The target is an HD domain-containing protein, with the sequence: MVELMVSEVFRLYEQHGSTSYLGDRISKTDHSIQCAMLAEEEEQPSEIVLAAFLHDIGHLVGADKGLEEITTADLHLGSRDHDVVGGQYLRNIGFPDKVCNLVQGHVQAKRYLVWKNPEYYDHLSSASRMTLEHQGGRMSAEEATAFENNALFDVIVRMRTWDDAGKEVDVTKVSLDKYRKLCLDYLTSIS

The starting design is a 63-residue minibinder, with the sequence: MSDDDLLDLEDERRAAPLREALKEAFRDLPAEGRSPEQRERMVESVDRAFDKRERKREERRRR

A model of the two together, with the target as the first chain:
């Protein structure tokens, strides 16, 4: 059961993760690993490390959707819903709500920070700006206030710092298998 | 100067102001439900994340 869940998630990385991360010089897998490593260096619990690793899985789900359509109902991958797609995907296969909510919330952190400090937008990469516009743009003041009251707010905005920093060209020496094992151990521990 | 060197310079140019914009945003977060120590840890985590990025760049540039 858990092994099948883990195998399906990591198949997405194996099949789609070597492609360019939104036009950047690193792969989607490299970016995911770097974000997880930053969470580990902050001594975060396994569920936060895993959420950092999985945060962009929605892009992999989107890349895979044609194959998935042969087998299941229509998955609508609306523009600003890529974070929701990732969170929903993980929830549908049985991941804990906290992991799913962290994955779903990471785009909201970018939208929030653009509202909080307009200079943050000015220094985002062009890839990060394009995904922001696709995902709903700058938060309104009303959205930002509601987001600040989210129980996971602090963790979600900290994850954004790892997301922004985790774009180095040389990911060196840490394999996908490390995070496959972390995922398996985590899901086993809660099952 | 190689194409990789030019891309590295551009990345460095963006990273420093991005780091500062994140720290500034974290300093301005609402005070409710957040101790001064928690706020400081959040600001410091930005520096730690970007310091690691700079260390990896130095490793790439070693002769």
């Amino acid at each position: 059961m858990v092994e099948l869940m883990v195998s399906e998630v990591f198949r997405l990385y194996e099949q789609h993760g070597s492609t360019s991360y939104l036009g950047d010089r690193i792969s989607k897998t490299d970016h995911s690993i770097q974000c997880a490593m930053l969470a580990e260096e902050e001594e975060q619990p396994s569920e936060i490390v895993l959420a950092a690793f999985l945060h962009d899985i929605g892009h992999l789900v989107g890349a895979d959707k044609g194959l998935e359509e042969i087998t299941t109902a229509d998955l609508h991958l609306g523009s600003r819903d890529h974070d929701v797609v990732g969170g929903q995907y993980l929830r549908n296969i049985g991941f804990p709500d906290k992991v799913c909510n962290l994955v779903q919330g990471h785009v909201q952190a970018k939208r929030y920070l653009v509202w909080k400090n307009p200079e943050y937008y000015d220094h985002l990469s062009s890839a990060s700006r394009m995904t922001l516009e696709h995902q709903g743009g700058r938060m309104s003041a009303e959205e930002a206030t509601a987001f600040e009251n989210n129980a996971l707010f602090d963790v979600i905005v900290r994850m954004r710092t790892w997301d922004d920093a985790g774009k180095e060209v040389d990911v060196t020496k840490v394999s996908l298998d490390k995070y496959r094992k972390l995922c398996l151990d985590y899901l086993t521990s809660i099952s | 100067m190689s194409d990789d060197d030019l891309l590295d310079l551009e990345d460095e140019r963006r990273a420093a102001p991005l780091r500062e914009a994140l720290k500034e945003a974290f300093r301005d977060l609402p005070a409710e439900g957040r101790s001064p120590e928690q706020r400081e840890r959040m600001v410091e985590s930005v520096d730690r994340a970007f310091d690691k990025r700079e260390r990896k760049r130095e490793e790439r540039r070693r002769r």

The binder lays two helices and their connecting loop across a mostly helical site. At its centre, target Y112, Y120, F153, V157 and T161 offer a largely nonpolar surface, while charged target residues, including R25, E41, E42 and E168, line the rim. All structures here are computed models, and all binding outcomes are predictions drawn from them rather than measurements.

## Variant 1: L7F/D11I/R14I/F26Y

Binder L7 rests against target R25, D11 forms a salt bridge with it, and R14 grazes target H123 to S125. Binder F26 lies on target V157 and T161. Against the target, the L7F/D11I/R14I/F26Y variant is predicted to perform far worse than the starting design, which is kept.

Y26 hydrogen-bonds to target T161 and the V157 backbone, but neither isoleucine finds a steady partner. Target R25 loses its salt bridges to binder positions 8 and 11 and only brushes F7. Either these losses or a hydroxyl in the nonpolar centre could be responsible.

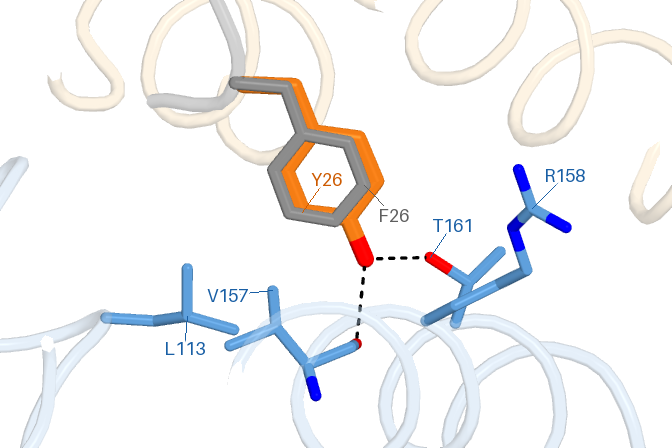
F26Y is shown with the old side chain in gray, the new one in orange, and target L113, V157, R158 and T161 in blue. Only one of the repeated predictions is pictured each time, with dashes for its possible hydrogen bonds; the discussion ignores those that don't recur across predictions.

## Variant 2: L7Y

Binder L7, beside target R25, now changes alone. The predicted effect of L7Y is a hold neither tighter nor looser.

Tyrosine keeps the contact with target R25, although binder D11 loses its salt bridge there. This edge position appears to have room for a ring, but the edit is not carried forward.

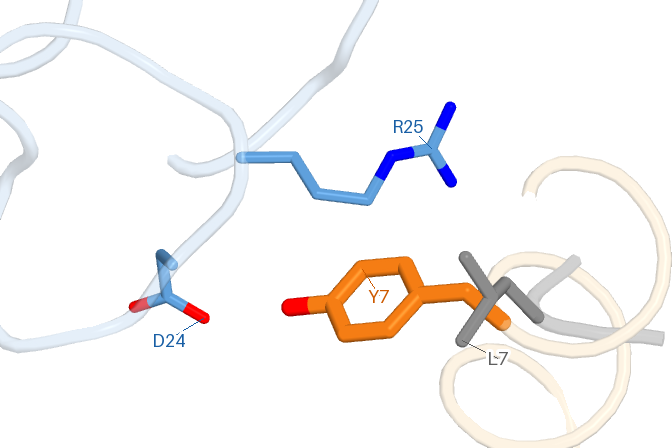
L7Y is shown beside target D24 and R25.

## Variant 3: L18S/R34Y/V46N/R53K

Binder L18 sits among target Y120, H123 and D164, and binder R34 lies against target F153 while pairing with D154. Binder V46 touches target T161, and binder R53 hydrogen-bonds to the target D164 backbone. Swapping in L18S/R34Y/V46N/R53K is expected to leave a far weaker binder.

The variant cannot be placed reliably on the target, so its contacts are unknown. Making two central nonpolar residues polar is a plausible cause. The starting design stays.

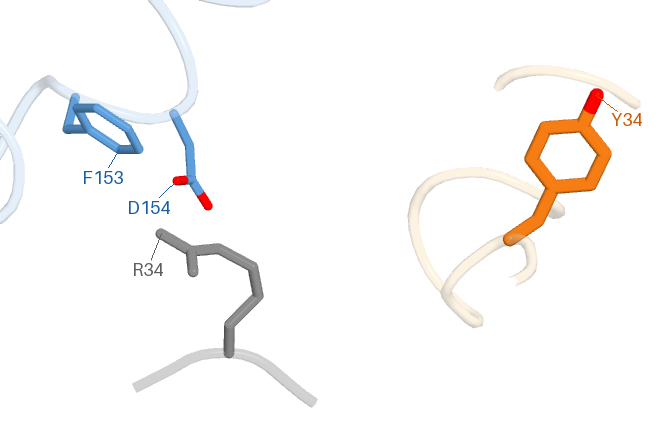
R34Y is shown near target F153 and D154, with the variant laid onto the earlier design's pose.

## Variant 4: K52L

On the second helix, binder K52 leans on target E41 and forms a salt bridge with it. The K52L variant is predicted to perform better than the best design so far.

Leucine still touches target E41 and also reaches L38. Nearby, target E42 trades a salt bridge with binder R48 for a hydrogen bond with binder S45. The added nonpolar contact probably outweighs the lost ion pairs, which are often worth little in water. K52L is carried forward.

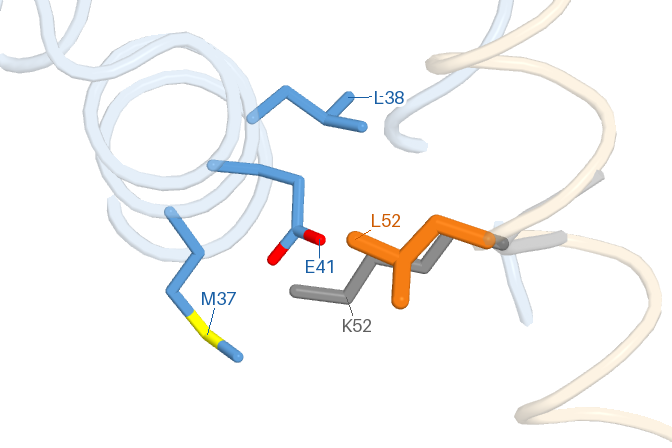
K52L is shown with target M37, L38 and E41.

## Variant 5: G33V

Binder G33 lies in the loop and has no steady target contact. With G33V, the modelled hold is much looser.

Valine meets target E148, while binder P30 loses its contact with that residue. Glycine allows backbone angles that valine resists, so the edit may distort the loop. It is dropped.

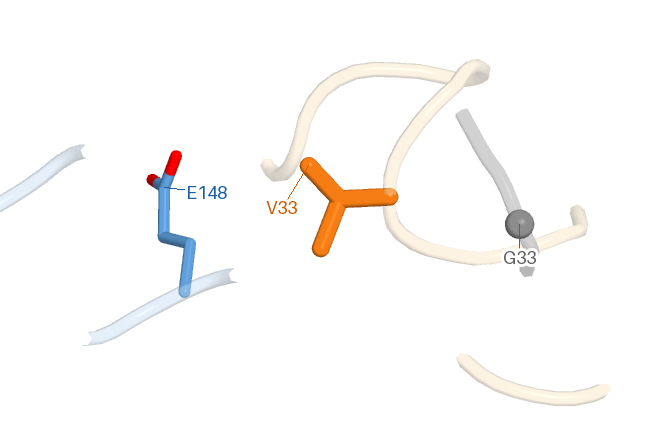
G33V is shown beside target E148, with the old binder laid onto the new pose.

## Variant 6: P17A/D28S/R53Q/R57F

Binder P17 touches target H123, binder D28 pairs with target K116, and binder R53 and R57 both pair with target E168. Swapping in P17A/D28S/R53Q/R57F is predicted to leave an equally good binder.

A17 keeps its contact and S28 retains a backbone hydrogen bond to target K116. Q53 hydrogen-bonds to target Q34 and the A165 backbone, while F57 only skims the surface. New contacts may offset the lost salt bridges. The set is not adopted.

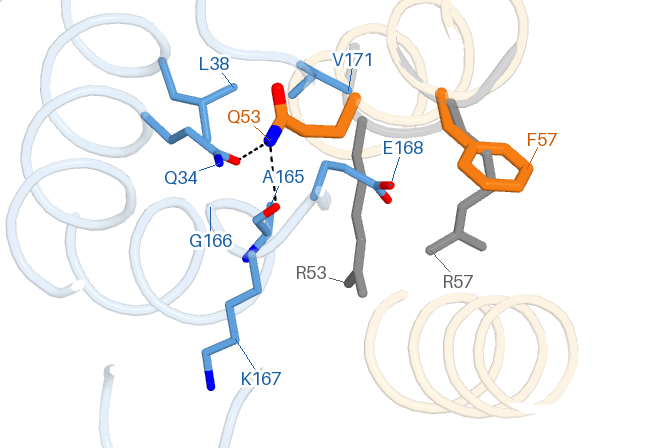
R53Q and R57F are shown with target residues including Q34, L38, A165, E168 and V171.

## Variant 7: R63Q

The binder's terminal R63 hydrogen-bonds to the backbone of target D170. The R63Q variant is predicted to perform on par with the best design so far.

Glutamine gives up that bond and merely brushes target K173, suggesting that the terminus contributes little. R63 stays.

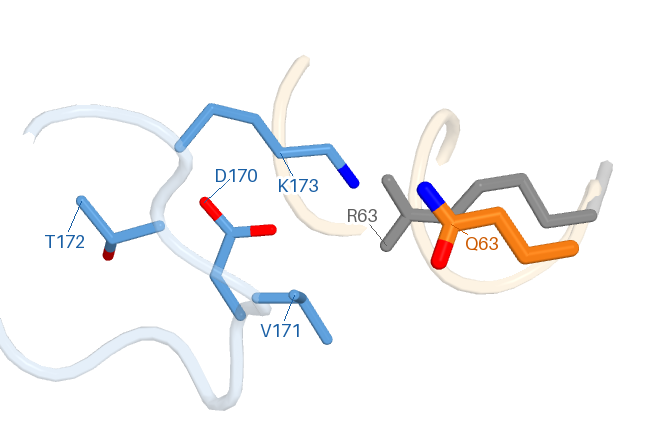
R63Q is shown with target D170, V171, T172 and K173.

## Variant 8: R14A/E24D/L29A/M42I

Binder R14 hydrogen-bonds to the target L124 backbone, and binder E24 to target N117. Binder L29 nestles against target Y112 and F153, and binder M42 against target D154 and R158. The computed effect of R14A/E24D/L29A/M42I is a much looser hold.

A14, D24 and I42 make only glancing contacts. A29 touches target E148 and F153 but no longer Y112. Reduced reach at several places probably adds up, and all four edits are discarded.

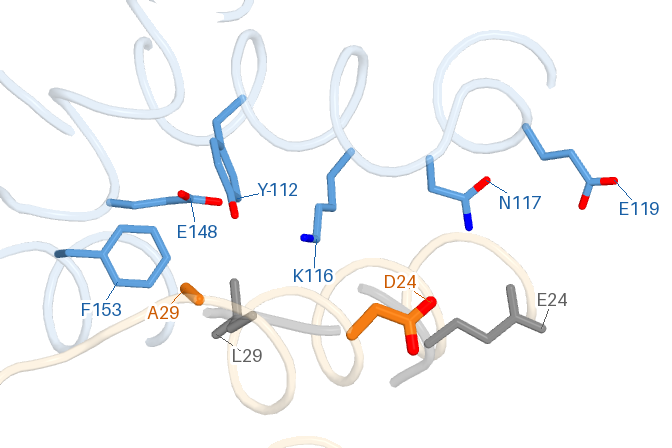
L29A and E24D are shown with target Y112, K116, N117, E119, E148 and F153.

## Variant 9: R60K

Binder R60 pairs with target E168 and hydrogen-bonds to the target V169 backbone. Swapping in R60K is expected to leave binding about as strong.

Lysine preserves both interactions, so either long, positive side chain seems to serve. R60 is retained.

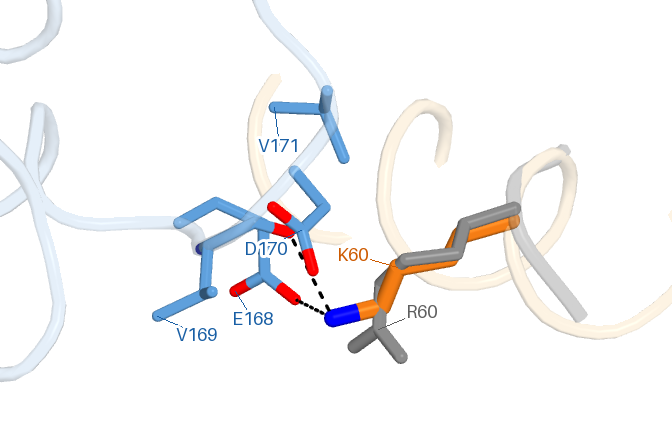
R60K is shown with target E168, V169, D170 and V171.

## Variant 10: M42L

Binder M42 lies along target D154 and R158. The M42L variant is predicted to match the best design so far.

Leucine keeps both contacts, apparently covering the same surface as methionine. The best design so far is unchanged.

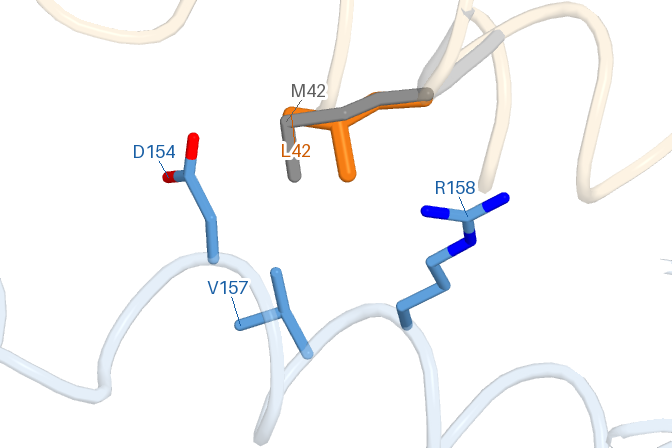
M42L is shown with target D154, V157 and R158.

## Variant 11: R55K

Binder R55 only grazes target E41. With R55K, the modelled hold is neither tighter nor looser.

Lysine has no steady partner, and there was probably little to lose. R55 stays.

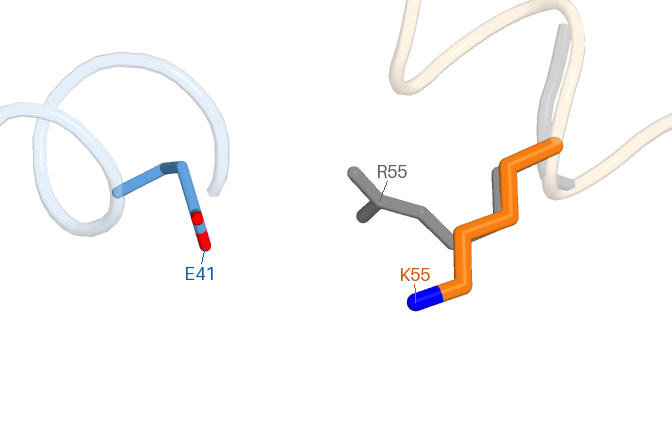
R55K is shown near target E41.

## Variant 12: R48H

Binder R48 makes only light contact with target E41 and E42. Swapping in R48H is predicted to give an equally good binder.

Histidine settles against target E41, while target R158 gains a hydrogen bond with binder S45 and loses contact with binder M42. These shifts may cancel, and the edit is set aside.

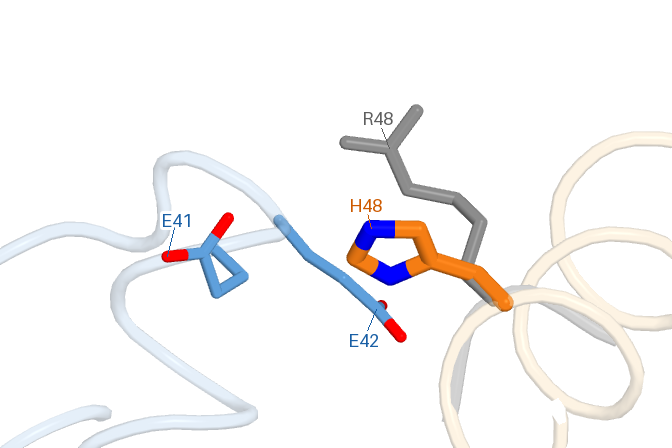
R48H is shown with target E41 and E42.

## Variant 13: V46F

Binder V46 meets target T161 in the middle of the interface. The V46F variant is predicted to perform far worse than the best design so far.

No dependable bound arrangement emerges. The likely reason is that a phenyl ring cannot fit the space valine occupies. V46 is kept.

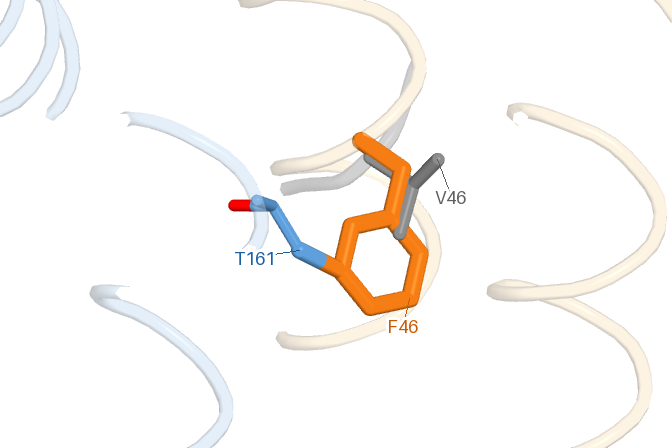
V46F is shown beside target T161.

## Variant 14: D11S

Binder D11 forms a salt bridge with target R25. D11S leaves the predicted hold about the same.

Serine makes no lasting contact, so this bridge appears dispensable, and its loss alone is unlikely to explain variant 1. The edit is not carried forward.

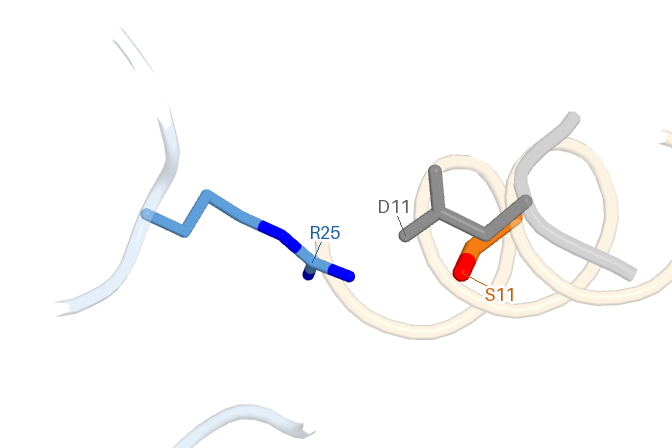
D11S is shown near target R25.

## Variant 15: E12R/P17A/M42L/R57F

Binder E12 has no steady partner, and binder P17 touches target H123. Binder M42 lies along target D154 and R158, while binder R57 pairs with target E168 but sits near the like-charged target R25. Swapping in E12R/P17A/M42L/R57F is expected to leave a stronger binder.

R12 now forms a salt bridge with target E168, and F57 lies against that glutamate without repelling target R25. A17 and L42 keep the earlier contacts. Relocating the positive charge is a plausible explanation, since the other three edits have appeared in neutral variants, but E12R is not tested alone. All four edits are carried forward.

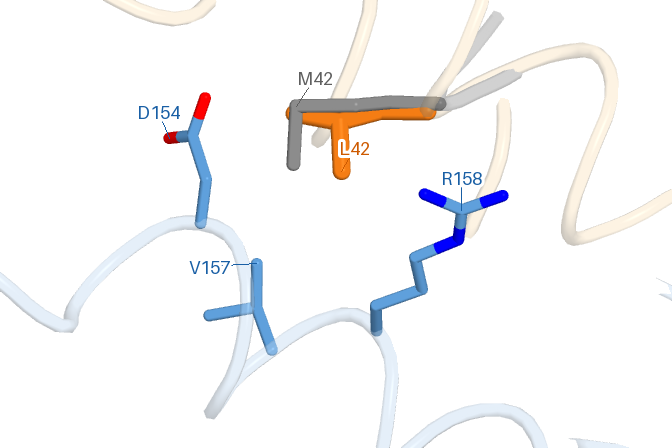
M42L is shown among target D154, V157 and R158.

## Variant 16: A25T/L29Q/V46T/F50M

Binder A25 skims target L113, K116 and N117, and binder L29 rests on target Y112 and F153. Binder V46 meets target T161, and binder F50 covers target D164 and A165. The A25T/L29Q/V46T/F50M variant is predicted to perform worse than the best design so far.

T25 gains a hydrogen bond to target N117, but Q29 leaves the aromatic pair for target K116. T46 scarcely reaches target T161, and M50 keeps only target A165. The new polar contacts probably fail to repay the lost packing, and the set is dropped.

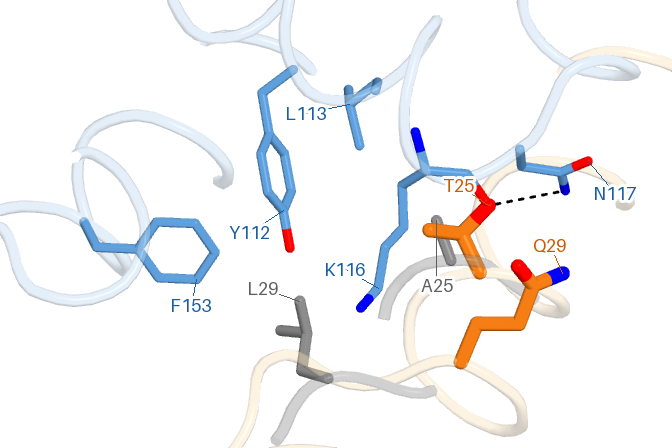
A25T and L29Q are shown with target Y112, L113, K116, N117 and F153.

## Variant 17: F26L/L42V/R48K/K56R

Binder F26 touches target V157, and binder L42 touches target D154 and R158. Binder R48 hydrogen-bonds to the target E41 backbone, and binder K56 leans on target V171. The computed effect of F26L/L42V/R48K/K56R is a looser hold.

L26 contacts target L113 and V157, and R56 shifts to target M37 and E168, but V42 and K48 barely engage. Like isoleucine earlier, valine at position 42 branches close to the backbone and may fit poorly, though neither is tested alone. These edits are discarded.

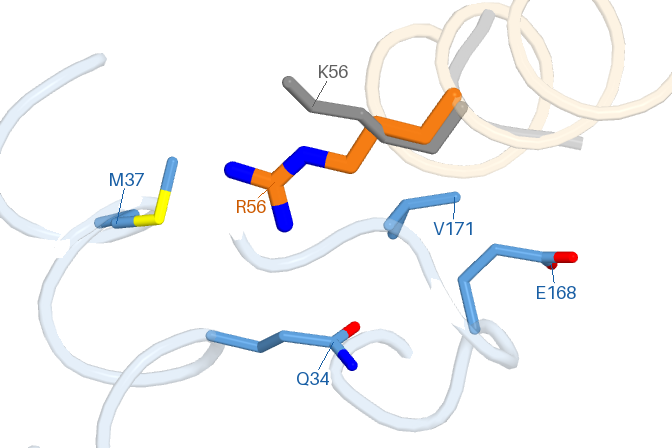
K56R is shown with target Q34, M37, E168 and V171.

## Variant 18: D4E/R14Q/D28S/R53P

Binder D4 and D28 pair with target R25 and K116, respectively, and binder R14 lies against target H123 and S125. Binder R53 bonds to the target D164 backbone and pairs with target E168. Swapping in D4E/R14Q/D28S/R53P is predicted to leave a weaker binder.

E4 sits near the like-charged target D170, Q14 bonds to the target H123 backbone, and S28 keeps only its backbone bond. P53 merely rests on target E168. The lost salt bridges may matter, as may a proline disrupting the second helix. The set is not adopted.

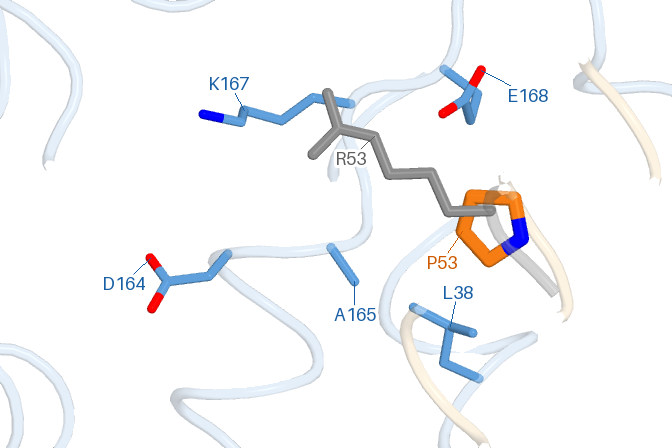
R53P is shown with target L38, D164, A165, K167 and E168.

## The resulting design

The best design overall carries E12R/P17A/M42L/K52L/R57F. It is predicted to bind far better than the start, and its interface is modelled with confidence.

Its sequence is: MSDDDLLDLEDRRRAAALREALKEAFRDLPAEGRSPEQRERLVESVDRAFDLRERKFEERRRR

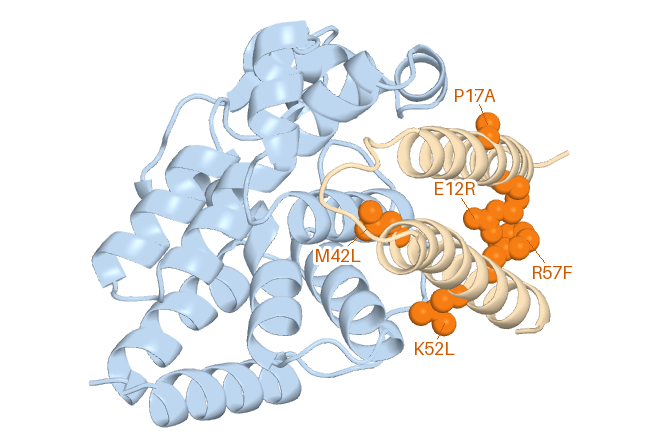
The final complex is shown with the target in pale blue, the binder in pale orange, and the side chains that differ from the start as orange spheres.

## What this target wants

The predictions favor a nonpolar centre: binder L18 and L22 against target Y120, F26 against target V157, L29 against target Y112 and F153, and F50 over target D164 and A165. Support for these comes from modelled contacts and combined edits. Single edits point more directly to a compact valine at binder position 46, glycine at 33, leucine or methionine at 42, and leucine at 52 to reach target L38.

At the rim, the predictions favor positive side chains around target E168, supplied by binder positions 12, 53 and 60, with acidic ones facing target R25. Binder positions 7, 11, 48, 55 and 63 each tolerate the single substitution tried. The clearest things to avoid are a bulky ring at 46 and valine at 33. With less certainty, the predictions also disfavor small or polar replacements in the centre, valine or isoleucine at 42, and proline within the second helix.